# Recognizing a hydrophobic helix among arginines

A nonpolar patch bordered by positive charges sets a binder two tasks: to cover the hydrocarbon surface closely, and to accommodate flexible cations that are otherwise content in water. Pimeloyl-ACP methyl ester carboxylesterase from Pseudonocardiaceae presents such a site, approached here by a helical minibinder of 94 residues. All structures and binding effects are computational predictions, not experimental measurements.

Target sequence: MSVQFACNGDIEIAYETFGSAPGRPLLLLHGAGAPMLGWPEAFCAALVERGFHVARCDNRDAGRSSRATRPYTVADMATDGSSVLDALHWPAAHIVGMSLGGMIGQVMSARHPDRVLSLTSMCSAPDASMWRTKISVLLRFLALNCRKPSGPDAAGERMVKLHQLVGSTGYPQDEDWIRRIGREAHAHRTDFAAARRQAAAARASGNRRAELSTITAPTLVLSGDADPLQPPRAGKATADAIPGARFVSYPGMGHDLPPALWPAIIDDIDDIATTRTGR

Starting binder: SYIEQQEEIKKRYKKVQKELEENKEKNPAHKELYESILLVFGDDPKDYEGAFEALQGFKIVLKEIIEEFKDDPEDYKIIKNIIKIISEKFGINN

Computed backbone of the complex, before any changes:
């Protein structure tokens, strides 16, 4: 599928789709610095096989999407998500977000409730200050992200190192795929200034718990109990703030999407997507 | 000459890298400090100018987030020490 673009004012959001109508619309939102390529094509295909019409997109300041010229908020990024739905002629969609993408999905669900059929918040938090964990991991994560790769091969190896640092300890990683995605993303990599703007937006969102209490969409909150950036207590806090949310913590899962867990994760996504609203 | 300048920078790069590794081994209580600097500094001597650019960026980010750690004095001190070392050992004064 070729890359397509949605417009939110002067911001263009790159996206790709998998499957077709009448599949149930589902939008994938990735974390800070991560391009849509971070959602594996095989994972998207598995969602299609489950009956979804899937879109993945590059957040503003990431991948092939516009680089912002002004500071922005997670709420602005939520409007970007709605703009992708508009471009696809989707009145609403199931929203699945990872890390920063989970925060975007939370704000979409609270502020654009008519656009959200269900929310899956993965490896995320309801409060910008809860992302912090062991200082040694945080510092190494930041250091890896500040280093500009000298070329595609170095970008591939950096992606492997990032997954080794924050990824799942209980499941094998697909290093060949990780290295390939690192190489492919290099041409459109998130630069230092862009990554800082995304991080600033996340920090400025503060404590969202009061806002999250207004969410009515069926909600699934997923955490990995081996996640060194967003520990399970951050996921539990997210679920506690959202009325009726289901909380799942996967043993051995880190801040990634290990292939061994895809069947269980997709089952849980499908389960929440078939849950009717309380009205 | 440009070539001689590049060789001198490369020698300085390797010397600093060796000193950081030695300090890491001698100071296990500060392991995270030296590991984070070594990771940003890198291990590719061909990219020594890129390493110093990355150290500047790392310092900038640390200065932006340090106040979020005011309630954890141990972590706050670690971040301050990294900022100080980057400024003093690498001449990065932003």
């Amino acid at each position: 599928m070729s890359v397509q673009f949605a417009c939110n004012g002067d911001i263009e959001i790159a996206y790709e789709t998998f499957g077709s109508a009448p599949g149930r619309p589902l939008l994938l939102l990735h974390g800070a610095g991560a391009p849509m390529l971070g959602w594996p094509e095989a994972f998207c295909a598995a969602l299609v096989e489950r009956g979804f019409h899937v879109a993945r997109c590059d957040n503003r300041d990431a991948g092939r999407s516009s680089r912002a010229t002004r500071p922005y908020t997670v709420a602005d990024m939520a409007t970007d998500g709605s703009s992708v739905l508009d471009a696809l002629h989707w009145p609403a969609a199931h929203i699945v977000g990872m890390s920063l993408g989970g925060m975007i999905g939370q704000v979409m669900s609270a502020r654009h409730p008519d656009r959200v059929l269900s929310l899956t918040s993965m490896c995320s938090a309801p409060d910008a200050s809860m992302w912090r964990t062991k200082i040694s991991v945080l510092l190494r994560f930041l250091a890896l992200n500040c280093r500009k790769p000298s070329g595609p091969d170095a970008a591939g190896e950096r992606m492997v190192k990032l997954h080794q640092l924050v990824g799942s300890t209980g499941y094998p990683q697909d290093e060949d795929w990780i290295r390939r995605i690192g190489r492919e993303a290099h041409a459109h990599r998130t630069d230092f200034a862009a990554a800082r703007r995304q991080a600033a937006a996340a920090r400025a969102s503060g404590n969202r718990r009061a806002e999250l209490s207004t969410i009515t969409a069926p909600t699934l909150v997923l955490s990995g109990d081996a996640d060194p950036l967003q520990p399970p207590r951050a996921g539990k806090a997210t679920a506690d703030a959202i009325p009726g949310a289901r909380f799942v913590s996967y043993p051995g899962m880190g801040h990634d999407l290990p292939p061994a867990l895809w069947p269980a994760i997709i089952d849980d996504i499908d389960d929440i997507a078939t849950t009717r609203t309380g009205r | 000459s440009y070539i001689e300048q590049q060789e001198e920078i490369k020698k300085r790069y390797k010397k600093v890298q060796k000193e950081l590794e030695e300090n890491k081994e001698k100071n296990p209580a500060h392991k995270e400090l030296y590991e984070s600097i070594l990771l940003v500094f890198g291990d590719d001597p061909k990219d020594y100018e890129g390493a110093f650019e990355a150290l500047q960026g790392f310092k900038i980010v640390l200065k932006e987030i340090i106040e979020e750690f005011k309630d954890d004095p141990e972590d706050y001190k670690i971040i301050k020490n990294i900022i100080k070392i980057i400024s003093e050992k690498f001449g990065i004064n932003n």

Every target residue discussed is numbered above 100; lower numbers belong to the binder. At the outset, binder helix 2 lies along the target from Ser136 to Leu144. Helix 3 covers Leu142 and Cys146 and reaches across to Phe192, Arg196 and Arg203, while helix 4 rests on Ile135 and Leu139. Each variant is made from, and compared with, the best design so far, called the reference.

## Salt bridges and aromatic contacts

The Glu32→Met/Glu64→Lys variant loses heavily to the reference on predicted affinity. In the reference, binder Glu32 lies against target Ser136, and Glu64 pairs with Arg196 and Arg203. The variant cannot be placed reliably on the target. Repulsion between the new lysine and the arginines is a plausible cause, although Met32 may contribute.

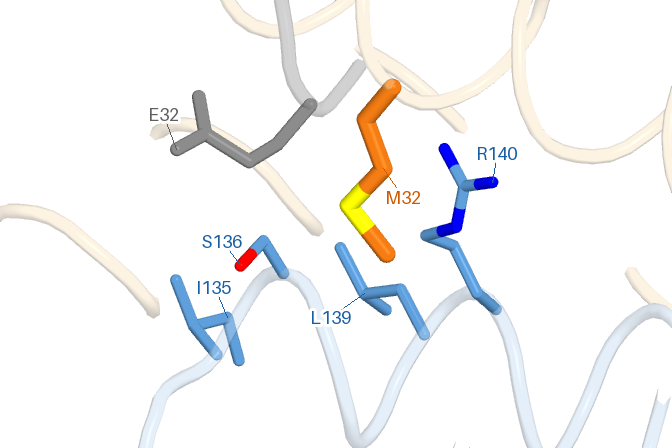
Glu32→Met, overlaid on the reference pose near target Ile135, Ser136, Leu139 and Arg140, with the old side chain gray, the new one orange and target residues blue. Throughout, dashed lines are the polar contacts of just the one model drawn; the text counts only contacts that most of the models share.

Glu35→Asp/Phe69→Tyr performs worse than the reference in the model. The shorter acid gives up its salt bridge to target Arg140. Tyr69 keeps the ring's contacts with Ile135 and Leu138 and adds a hydrogen bond to the Thr133 backbone, while binder Leu33 gains packing. These additions apparently fail to repay the lost ion pair or the cost of desolvating a hydroxyl.

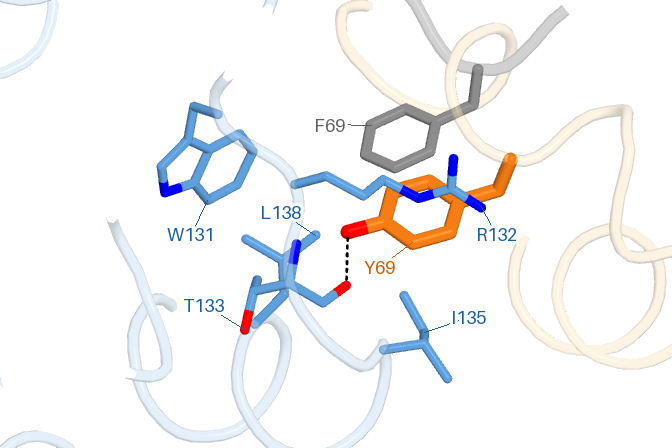
Phe69→Tyr beside target Trp131, Arg132, Thr133, Ile135 and Leu138.

Asp44→Leu/Phe69→Ala is predicted to weaken binding greatly. Binder Asp44, in a loop, only grazes target Arg147, whereas Phe69 covers Ile135 and Leu138. No dependable pose emerges for the variant, and removal of the ring seems the likelier reason.

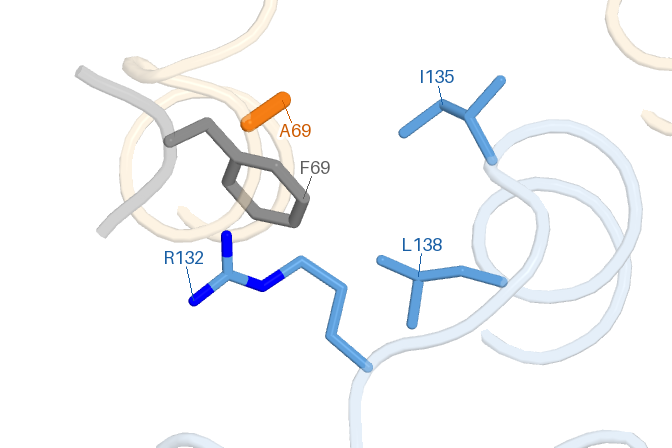
Phe69→Ala, overlaid on the reference pose near target Arg132, Ile135 and Leu138.

The computed interface of Phe58→Tyr/Glu64→Asp is better than that of the reference. Tyr58 retains target Leu142, Ala143 and Cys146 but leaves Leu139. Asp64 pairs with Arg196 alone, and binder Ile60 replaces Val61 against that arginine. The contacts offer no obvious explanation for the gain. Both helix 3 mutations are carried forward in the new reference.

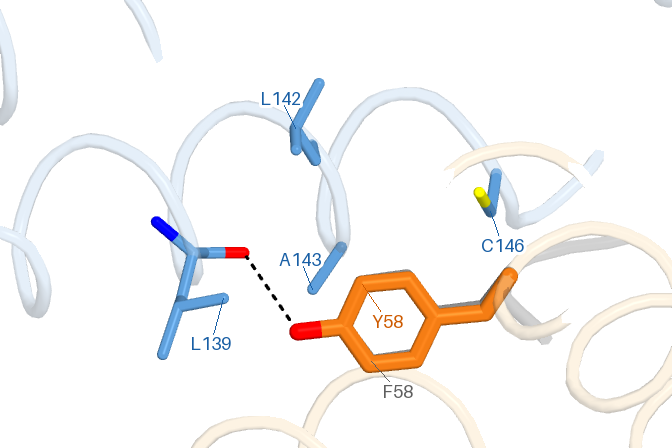
Phe58→Tyr beside target Leu139, Leu142, Ala143 and Cys146.

## Along the target helix, from Arg147 to Ile135

Ala54→Phe/Tyr58→His is expected to be a much weaker binder than the reference. Before mutation, the Ala54 methyl sits against target Arg147, and Tyr58 covers the neighboring helical turn. Afterward, the binder's placement is uncertain. A phenyl ring may crowd position 54, and the smaller, more polar imidazole may cover the nonpolar surface poorly.

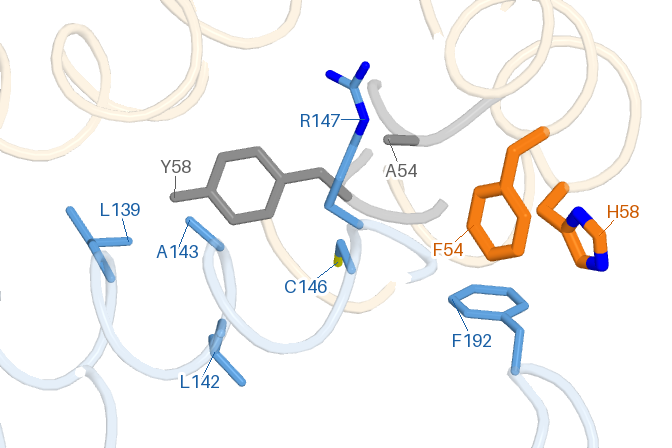
Ala54→Phe/Tyr58→His, overlaid on the reference pose near target Leu142, Ala143, Cys146, Arg147 and Phe192.

On predicted affinity, Val40→Trp/Phe69→Met loses by a wide margin. Trp40 keeps valine's contact with target Ala143 and its backbone hydrogen bond to Arg147, and spreads over Cys146 and Arg147. Met69 touches only Ile135, where the reference ring also reaches Met130, Arg132 and Leu138. The binder shifts, gaining polar contacts around Ser136 but losing packing from Tyr58, Ile60 and Asp75. Added bulk at one end and reduced coverage at the other could both unseat it.

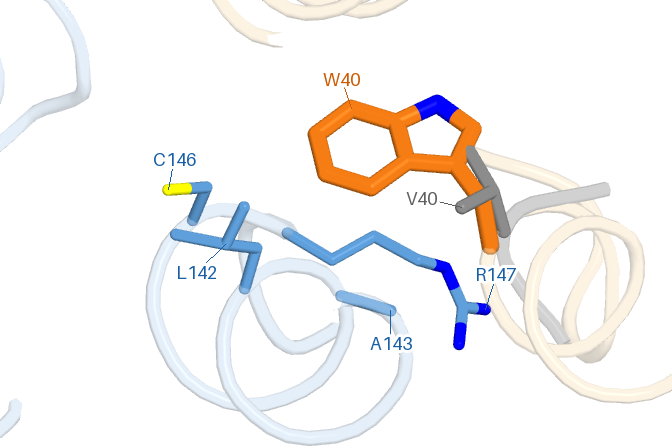
Val40→Trp beside target Leu142, Ala143, Cys146 and Arg147.

In the model, Glu32→Ala/Asp75→Gln performs far worse than the reference. Position 32 exchanges target Ser136 for Leu139. On binder helix 4, Asp75 pairs with Arg132 and leans on Ile135; the neutral Gln75 instead hydrogen-bonds to the Ile135 backbone. Smaller contacts come and go elsewhere. Removing two acids probably reduces complementarity with this cationic site.

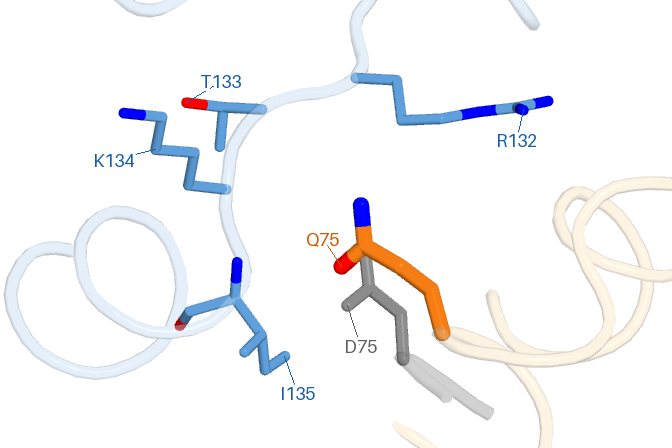
Asp75→Gln beside target Arg132, Thr133, Lys134 and Ile135.

## The packing faces of helices 2 and 3

Leu62→Ala/Ile65→Val is predicted to weaken binding sharply. Both original side chains merely brush the target, Leu62 at Leu139 and Leu142, and Ile65 at Leu142 and Arg203. Ala62 has no lasting contact, Val65 still skims Leu142, and the binder changes position. So large an effect suggests that the original residues support the binder's own helical packing.

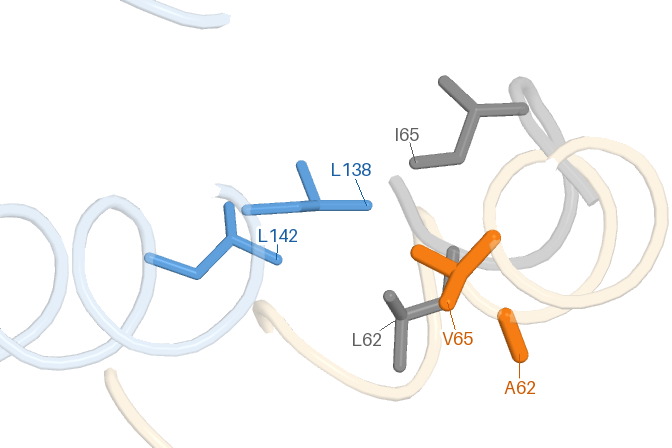
Leu62→Ala/Ile65→Val near target Leu138 and Leu142, with the reference overlaid on the variant's pose.

The modelled interface of Leu39→Ala/Asp47→Leu is far poorer than that of the reference. Binder Leu39 nestles among target Arg140, Ala143 and Leu144, and the loop residue Asp47 forms a salt bridge with Arg147. Neither replacement holds a steady contact, and the pose moves. Nonpolar packing and an ion pair disappear together, so their costs cannot be separated.

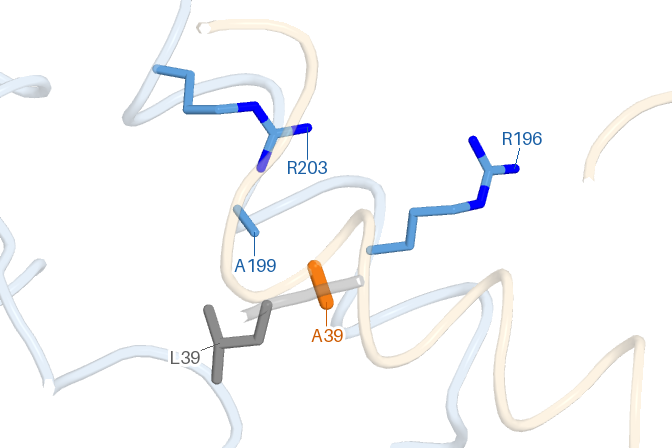
Leu39→Ala with target Arg196, Ala199 and Arg203, the reference overlaid on the variant's pose.

Ala54→Gly/Asp64→Ala is a much weaker binder than the reference by prediction. Gly54 loses the methyl contact with target Arg147 and scarcely reaches Cys146, while Ala64 forfeits the salt bridge to Arg196. Renewed contact between binder Tyr58 and Leu139 does not compensate. The result fits a need for an acid at position 64, though glycine may also loosen helix 3.

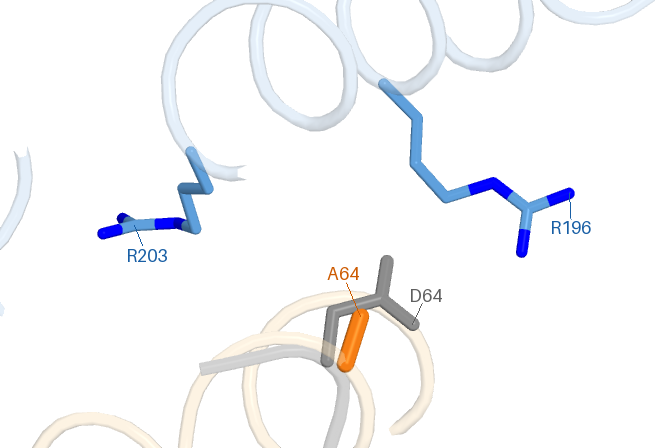
Asp64→Ala opposite target Arg196 and Arg203.

Ala54→Val/Ile78→Phe loses to the reference on computed affinity. Val54 extends beyond target Arg147 to Ala143 and Cys146, and Phe78, on helix 4, turns glancing contacts with Ile135 and Leu139 into packing. Binder Leu33 and Ile37 also engage, but Glu32 leaves Ser136, Val40 leaves Ala143 and Tyr58 leaves Cys146. The larger side chains seem to gain surface at their neighbors' expense.

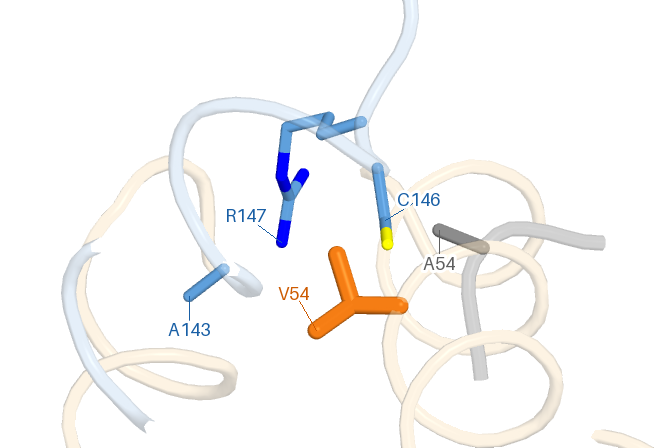
Ala54→Val beside target Ala143, Cys146 and Arg147.

## Around target Cys146

Against the target, Ala51→Tyr/Tyr58→Phe is modelled to perform worse than the reference. Binder Ala51 lightly touches Arg147, and Tyr51 finds no stable partner. Phe58 meets the same target residues as tyrosine. Elsewhere, binder Glu53 gains a salt bridge to Lys148 and Leu39 loses Ala143. This is consistent with a preference for tyrosine at position 58, but does not isolate it.

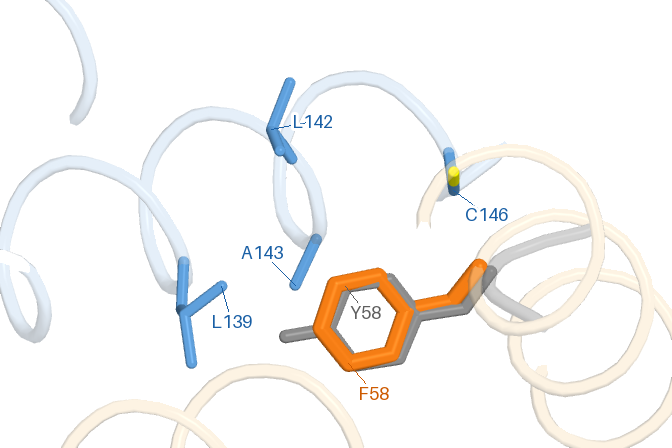
Tyr58→Phe beside target Leu139, Leu142, Ala143 and Cys146.

Phe41→Leu/Gly57→Arg is predicted to strengthen binding. Position 41 keeps its hydrogen bond to target Arg147, which is made through the backbone. Where Gly57 hardly reaches Cys146 and Phe192, arginine lies against both and hydrogen-bonds to the Cys146 backbone. Its long stem and polar tip plausibly fill a gap, and replacing glycine may steady helix 3, though Leu41 could also help. This variant becomes the reference.

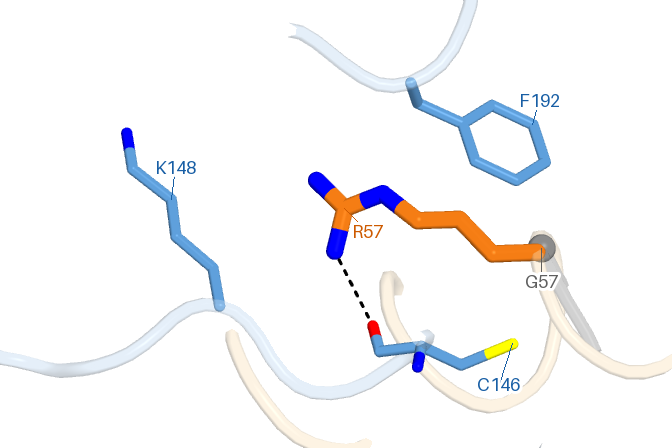
Gly57→Arg beside target Cys146, Lys148 and Phe192.

## The borders at target Arg140 and Met130

The computed interface of Glu35→Phe/Leu62→Tyr is about equal to that of the reference. Phe35 replaces the salt bridge to target Arg140 with packing against the same residue. Tyr62 settles onto Leu139 and Leu142, which leucine only skims, and binder Val61 gains Cys146. The mutations may each be neutral or may offset one another, and neither is kept.

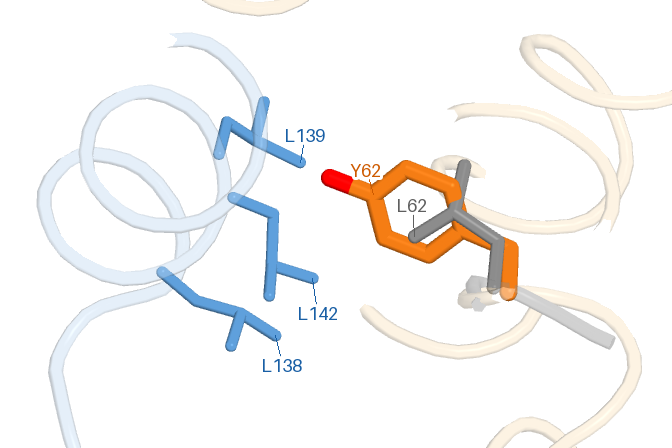
Leu62→Tyr beside target Leu138, Leu139 and Leu142.

Ser36→Asn/Glu68→Leu differs little from the reference in predicted binding. Asn36 stays on target Leu139 and adds packing and a hydrogen bond to Arg140. Leu68 stays on Met130 and also reaches Arg203, while binder Glu32 loses Ser136. The new contacts may be worth little more than the interactions with water that they replace. The reference is unchanged.

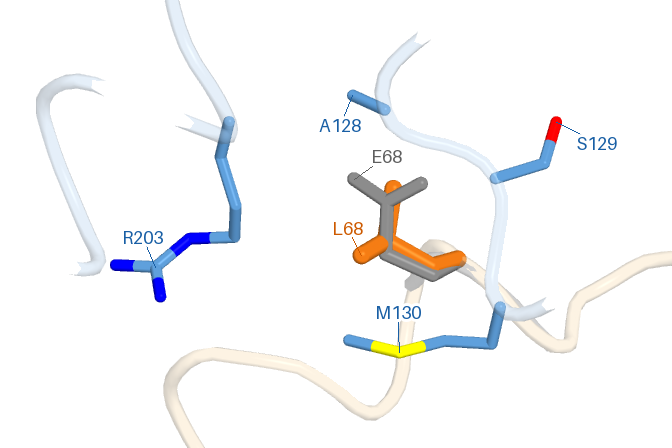
Glu68→Leu beside target Ala128, Ser129, Met130 and Arg203.

## The interface as a whole

The best design overall carries Phe41→Leu/Gly57→Arg/Phe58→Tyr/Glu64→Asp. It is predicted to bind far better than the starting design, and its interface is modelled with confidence.

Final binder: SYIEQQEEIKKRYKKVQKELEENKEKNPAHKELYESILLVLGDDPKDYEGAFEALQRYKIVLKDIIEEFKDDPEDYKIIKNIIKIISEKFGINN

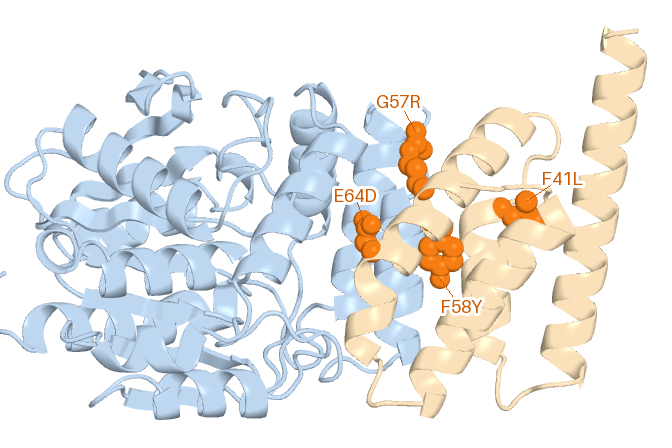
The whole final complex, with the target pale blue, the binder pale orange and side chains that differ from the start as orange spheres.

Because mutations come in pairs, preferences at single positions remain inferences. The predictions favor close, largely nonpolar coverage of the target helix: binder Leu39 and Val40 around Ala143, tyrosine at 58 over Leu142 and Cys146, phenylalanine at 69 against Met130 and Leu138, and Ile79 and Ile82 on Ile135 and Leu139. Around this core they favor acids at binder positions 47 and 64, facing Arg147 and Arg196, and probably at 32 or 75. Arginine suits position 57, where it reaches the Cys146 backbone and Phe192. Binder positions 35, 36 and 68 appear more tolerant.

The predictions disfavor neutralizing or reversing the charge at binder position 64, trimming positions 39, 62 or 69, and placing tryptophan at 40. At position 54, alanine fares better than the smaller and larger residues tried. Extra contacts are no guarantee of better predicted binding, particularly when they displace packing already in place.